Designing a nanobody against a bacterial thioredoxin-like protein

How can a binder cover oily side chains without stranding the polar groups beside them? That is the problem at this site on a bacterial thioredoxin-like fold domain-containing protein, where leucines lie among histidine, arginine and acidic residues across helices, a strand and loops. Nothing here has been measured: all structures and outcomes are computed predictions.

Target sequence: MKIQIVSPEKDAVFQTVLRSVLLAIHELQIDATVDEITKLEEVTGFPVTTYPAVYIDSKLQCEGHSLTLTDAKHFIRKALQMKNGDQNE

Starting nanobody (VHH): QVKLEESGGGLVQAGRSLRLSCAASEHLLSLAVMGWFRQAPGKERESVAVILRRPNAVSYADSVKGRFTISRDNAKKTLYLQMNSLKPEDTAVYYCAADRDFSFDYGSWGQGTQVTVSS

Structure prediction before any mutation:
Amino acid sequence: MKIQIVSPEKDAVFQTVLRSVLLAIHELQIDATVDEITKLEEVTGFPVTTYPAVYIDSKLQCEGHSLTLTDAKHFIRKALQMKNGDQNE
Amino acid sequence: QVKLEESGGGLVQAGRSLRLSCAASEHLLSLAVMGWFRQAPGKERESVAVILRRPNAVSYADSVKGRFTISRDNAKKTLYLQMNSLKPEDTAVYYCAADRDFSFDYGSWGQGTQVTVSS
Repeated sequence: MKIQIVSPEKDAVFQTVLRSVLLAIHELQIDATVDEITKLEEVTGFPVTTYPAVYIDSKLQCEGHSLTLTDAKHFIRKALQMKNGDQNE
Repeated sequence: QVKLEESGGGLVQAGRSLRLSCAASEHLLSLAVMGWFRQAPGKERESVAVILRRPNAVSYADSVKGRFTISRDNAKKTLYLQMNSLKPEDTAVYYCAADRDFSFDYGSWGQGTQVTVSS
């Protein structure tokens, strides 16, 4: 699983999102690489205009606000279910 | 409190590589999070790379991704940072840090090892 956190600044909101994601990865017992996307030339390659933005396996999950542990776990679980995608509805 | 000791720093030319080591006084599985941090003169300390105890999940700062690799050897109680394609901007004191739980407060720090990259 690849998680990208996109922000032009590593401010307190960015740090909270990063910590929530890392803790969610631990609690869900998954293997993941988290990429911090903070260089302006890379940030502008993403279509979002509000930060921080969180992508999981190249799909936007949220942008423009902090992320709680509960929300991070929800997005990661949803991404895992889509990989297992067999139990429709 | 776990004791951490960094080694492997030095003076190197730009484009070269260094490998930093961090020896821990306990098994690394007792530490929930370990990481490498750096502080350049006149700047705030910044996170470079972080590794979780289990699963093996890692995070890299944008400035080092693709050039630096964090790893560990549980048998040797040692955390590593492989630093390739070094740049003058990587010049800093590098610290190993550990957090016994997932608070991310990093309650244990080494004394640091100087890395100087000349152009």

Residues are numbered sequentially along each chain, not by an antibody scheme. Every change is in the nanobody, whose binding loops are called CDRs. The starting design, for which the model finds no reliable placement on the target, serves as the initial running best.

1. What does A57W, in CDR2, do to the starting design? The variant scores below it and is set aside. Tryptophan offers far more nonpolar surface than alanine, but neither design settles into a dependable position, so contacts cannot explain the drop.

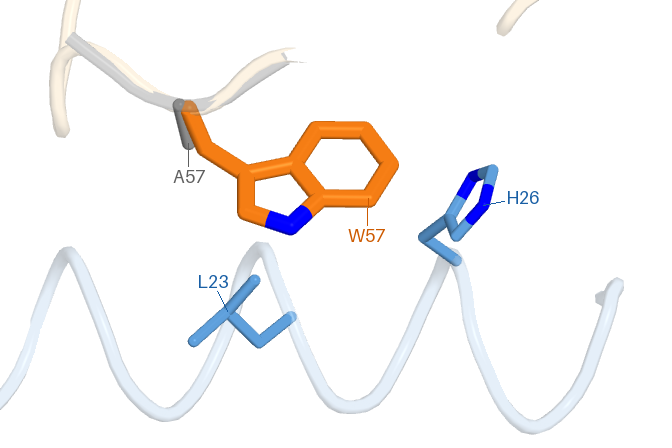
A57W near target Leu23 and His26, with the old binder laid onto the new pose; in the close-ups, old side chains are gray, new ones orange and target residues blue. Here and below, any dashes link polar atoms that lie close in one sampled model; the discussion ignores those that don't recur across predictions.

2. How does S59T fare in the same loop? It is less likely to bind, by the model, and Ser59 stays. Threonine keeps the hydroxyl and adds a methyl branch. The placement is uncertain before and after, leaving no interaction to blame.

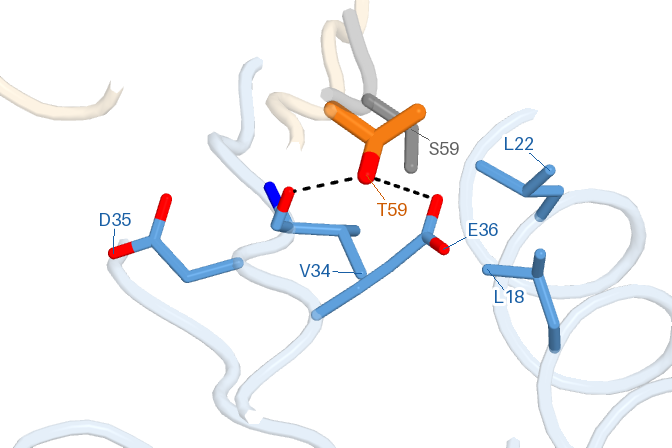
S59T with target Leu18, Leu22, Val34, Asp35 and Glu36.

3. What happens with P55E, also in CDR2? This design is expected to be a weaker binder than the start, which remains the running best. Glutamate loosens the backbone and adds a negative charge, but with both placements unresolved, the cause is unknown.

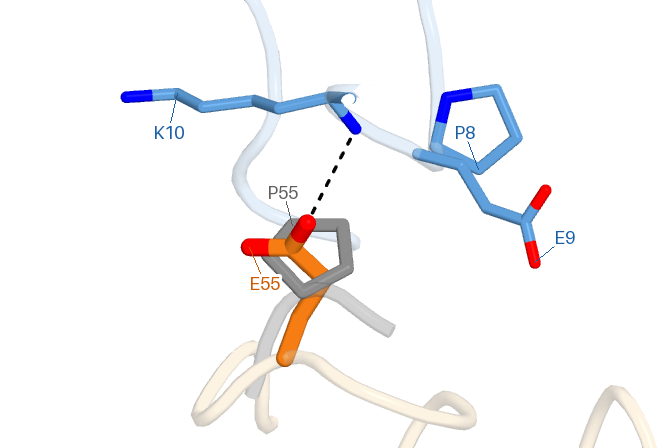
P55E near target Pro8, Glu9 and Lys10, with the old binder laid onto the new pose.

4. And R54N, one position earlier? It scores above the start and becomes the running best. The nanobody now takes a defined position, with Asn54 resting against target His26. A short, neutral amide probably fits beside that ring more easily than a long, charged arginine.

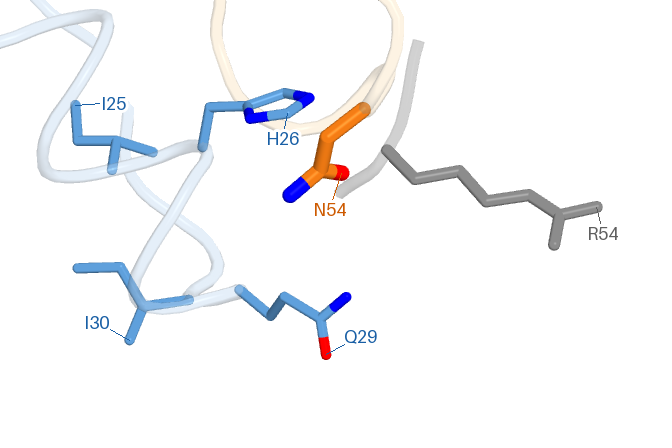
R54N with target Ile25, His26, Gln29 and Ile30.

5. With Asn54 in place, what comes of S59K? The model finds it far less likely to bind, and it is discarded. The binder's Ser59 lies against target Leu22 and Val34 and hydrogen-bonds to Glu36; with lysine, the defined position is lost. Lysine could in principle pair with Glu36, but it may be too long for the space between these nonpolar side chains.

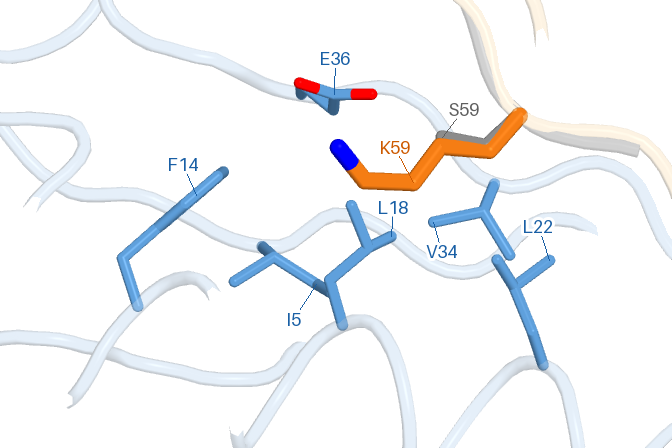
S59K laid onto the earlier pose, with target Leu18, Leu22, Val34 and Glu36.

6. How does the neighbouring change V58N turn out? It scores far below the running best, so Val58 stays. Valine touches target Thr33 and makes a backbone hydrogen bond with Val34, as paired strands do. The variant cannot be placed reliably. Asparagine has the same backbone groups but favors strand geometry less, which may undermine the pairing.

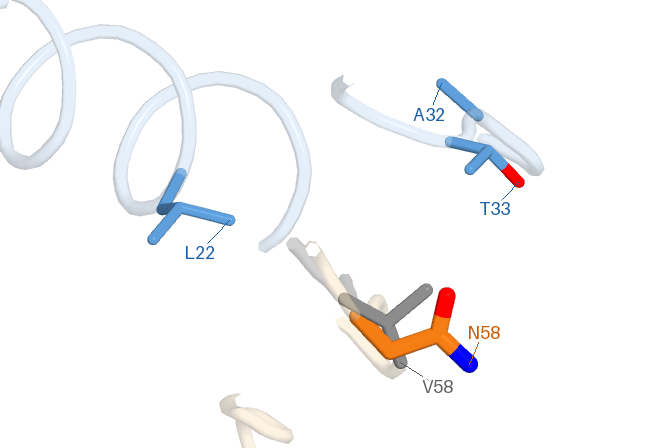
V58N laid onto the earlier pose, with target Leu22, Ala32 and Thr33.

7. What about A57I + S59T + F102P, spanning CDR2 and CDR3? A much weaker binder is expected, and none of these changes is kept. In the running best, Ala57 sits against target Ile25 and His26, Ser59 meets Leu22, Val34 and Glu36, and Phe102 covers Leu23 and His26. The variant has no settled placement. Crowding in CDR2 or the loss of the CDR3 ring could be responsible, but this round cannot separate them.

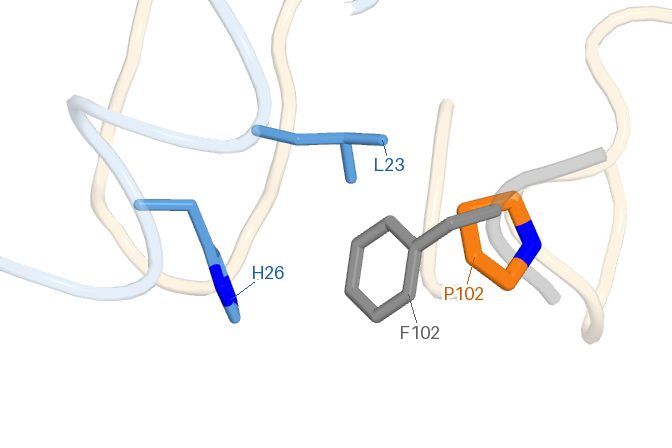
F102P laid onto the earlier pose, with target Leu23 and His26.

8. Where does L52M + R53S + F102Y lead? The design is more likely to bind, by the model, and the whole set enters the running best. In CDR2, Met52 keeps leucine's contacts with target Leu22, Leu23 and His26, while Ser53, like the arginine before it, only grazes His26. Tyr102 still covers Leu23 and His26 and adds a hydrogen bond to the histidine. That bond, methionine's flexibility or the removal of a charge might each help; no single change can take the credit.

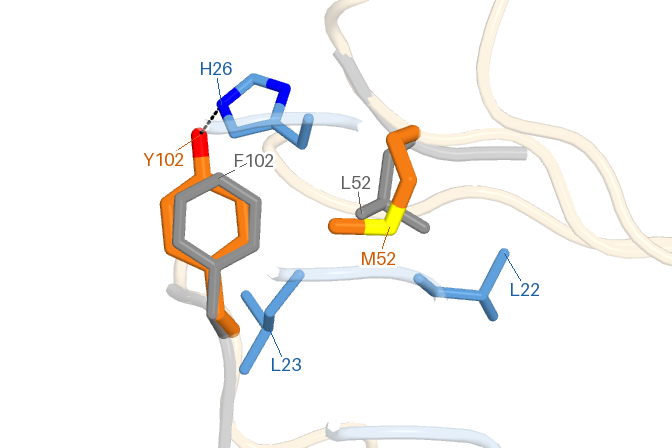
L52M and F102Y with target Leu22, Leu23 and His26.

9. What is the effect of N54R + S59Q + Y102L? The combination scores far below the running best and is dropped. Beforehand, Asn54 touches target His26, Ser59 touches Leu22 and Val34, and Tyr102 lies over Leu23 and bonds to His26. Afterwards, no placement is trustworthy. Restoring arginine is suspect given round 4, though a longer residue at 59 and the missing ring at 102 may also contribute.

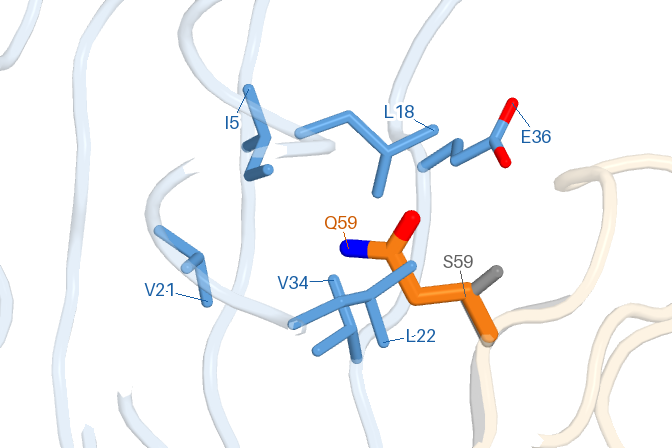
S59Q laid onto the earlier pose, with target Leu18, Val21, Leu22, Val34 and Glu36.

10. What does Y102A do on its own? It is expected to be a weaker binder, so tyrosine remains. Alanine only brushes target Leu23 and gives up both the packing and the hydrogen bond with His26. The binder's Ser59 regains its hydrogen bond to Glu36, apparently without making up the loss. The ring seems useful, although the nanobody holds a position without it.

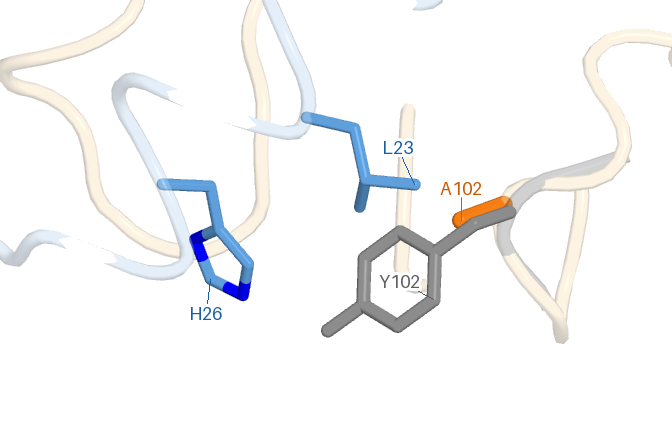
Y102A with target Leu23 and His26.

11. How does position 54 respond to N54F? By the model, binding becomes much less likely, and Asn54 is retained. Asparagine's contact with target His26 gives way to an uncertain placement of the whole nanobody. Phenylalanine and arginine both do worse than asparagine here, suggesting a spot suited to a compact polar group.

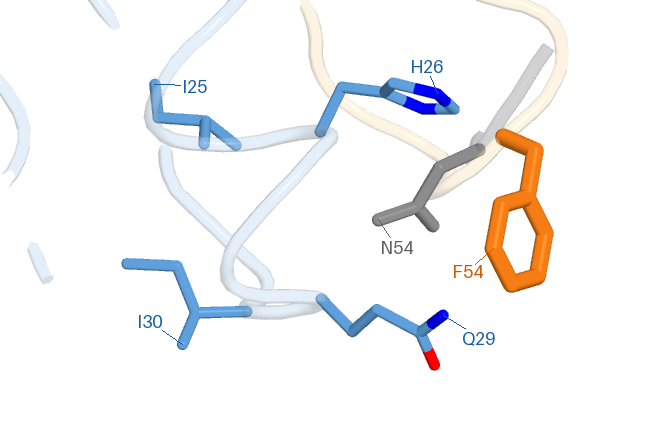
N54F with target Ile25, His26, Gln29 and Ile30.

12. What follows from F104Y in CDR3? The variant scores far below the running best and is not kept. Phe104 rests against target Arg19 and Leu22, whereas the tyrosine version finds no dependable position. The added hydroxyl may lack room or be buried without a partner, though the contacts do not show which.

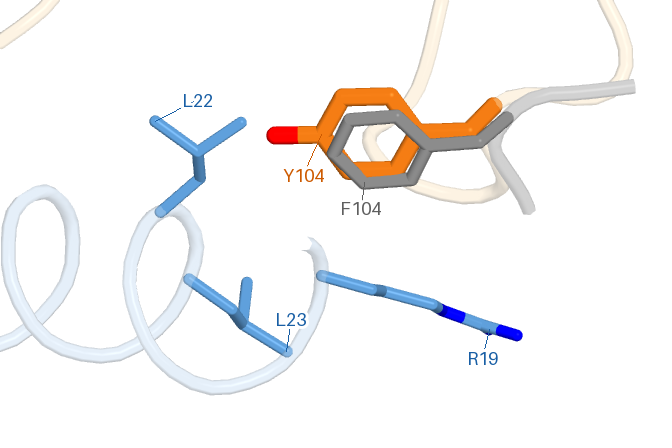
F104Y with target Arg19, Leu22 and Leu23.

13. Back in CDR2, what does N56H bring? A much stronger binder is expected, and it becomes the running best. Like asparagine, His56 touches target Asp31 and makes a backbone hydrogen bond with Ala32. The new contacts arise elsewhere: the binder's Val50 reaches target Leu22, and its Val58 adds a backbone hydrogen bond with Ala32. Histidine may seat the loop more closely along the target's strand, although its own contacts do not explain the gain.

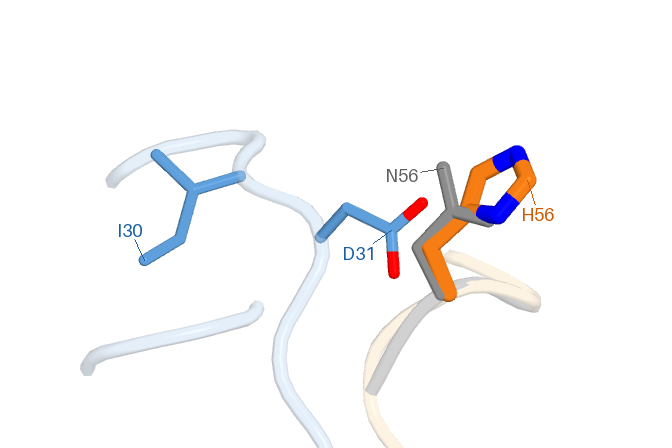
N56H with target Ile30 and Asp31.

14. How does F104Y behave alongside His56? It is again far less likely to bind, by the model, and Phe104 stays. The phenylalanine contacts with target Arg19 and Leu22 are once more replaced by an unresolved placement. The same result in both backgrounds supports the inference that this spot prefers a ring without a hydroxyl.

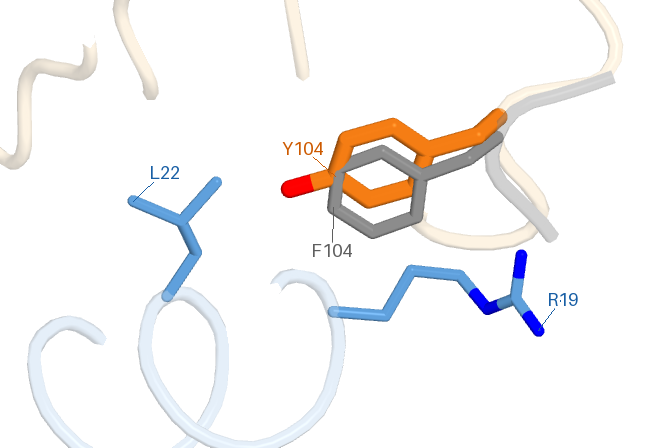
F104Y with target Arg19 and Leu22.

15. What does S59V make of position 59? It scores far below the running best, which keeps its serine. Valine retains the contacts with target Leu22 and Val34 and also reaches Leu18 and Glu36, while the binder's Pro55 comes against Ile25, His26 and Gln29. However, Val50 loses target Leu22, Met52 loses Leu23, and Asn54 loses His26. The branched side chain appears to shift the loop, so extra local contact comes at the expense of the wider fit.

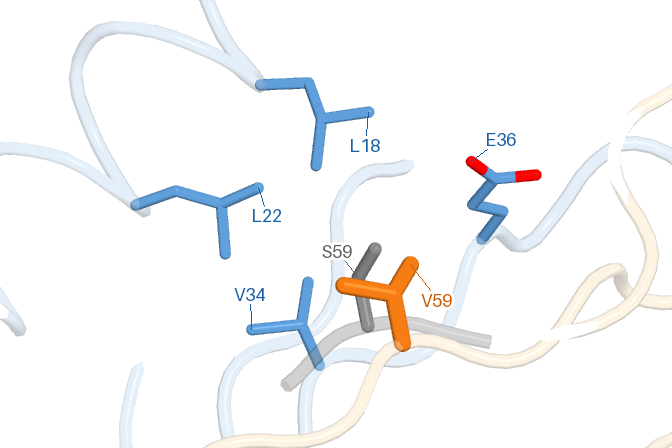
S59V with target Leu18, Leu22, Val34 and Glu36.

16. What results from P55G + Y102F + S103D? The design scores about level with the running best and does not replace it. Neither proline nor glycine at 55 makes steady contact. Phe102 keeps the packing against target Leu23 and His26 without the hydrogen bond, and Asp103 loses serine's faint touch on Arg19. The ring at 102 may matter more than its hydroxyl, although offsetting effects among the changes remain possible.

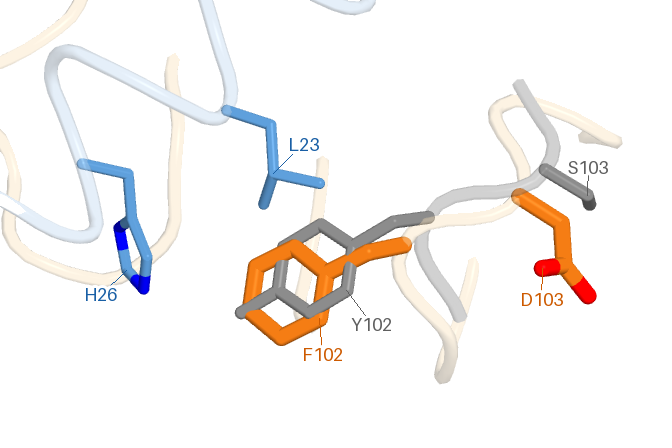
Y102F and S103D with target Leu23 and His26.

The best design overall comes from round 13 and carries L52M + R53S + N54 in place of arginine (R54N) + N56H + F102Y. It scores far above the start, and its predicted interface is confident.

Final nanobody: QVKLEESGGGLVQAGRSLRLSCAASEHLLSLAVMGWFRQAPGKERESVAVIMSNPHAVSYADSVKGRFTISRDNAKKTLYLQMNSLKPEDTAVYYCAADRDYSFDYGSWGQGTQVTVSS

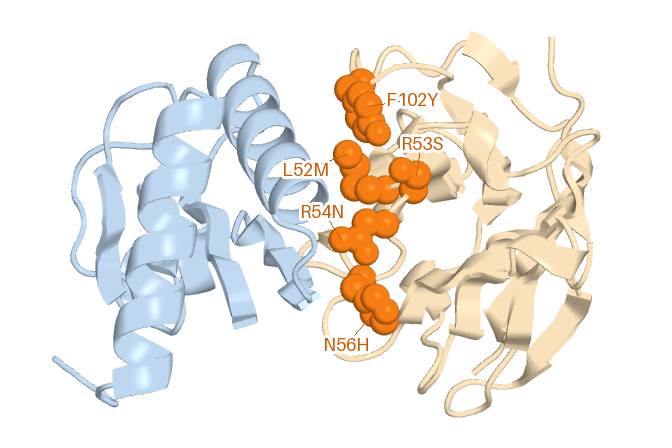
The final complex, with the target pale blue, the binder pale orange and side chains that differ from the start shown as orange spheres.

What does this target want from a binder? The predictions favor nonpolar cover for its helix around Leu22, Leu23, Ile25 and His26, supplied by the binder's Val50, Met52 and Ala57. From CDR3, they favor an aromatic ring at 102 over target Leu23 and His26, and phenylalanine at 104 against Arg19 and Leu22. A compact amide suits position 54, where asparagine touches His26 and, in the final model, hydrogen-bonds to the backbone of target Ile30.

They also favor backbone pairing along the target's strand. The binder's His56, Val58, Tyr60 and Asp62 hydrogen-bond to target Ala32, Val34 and Glu36, with histidine preferred to asparagine at 56, strand-forming valine at 58 and small serine between them and the framework at 59. Framework Asp62 also bonds to the backbone of target Thr38 and Lys39 but lies near the like-charged Glu42, which forms a salt bridge with the binder's Lys65. These framework positions are untested.

The predictions disfavor arginine or phenylalanine at 54, asparagine at 58, every larger residue tried at 59, alanine at 102 and tyrosine at 104.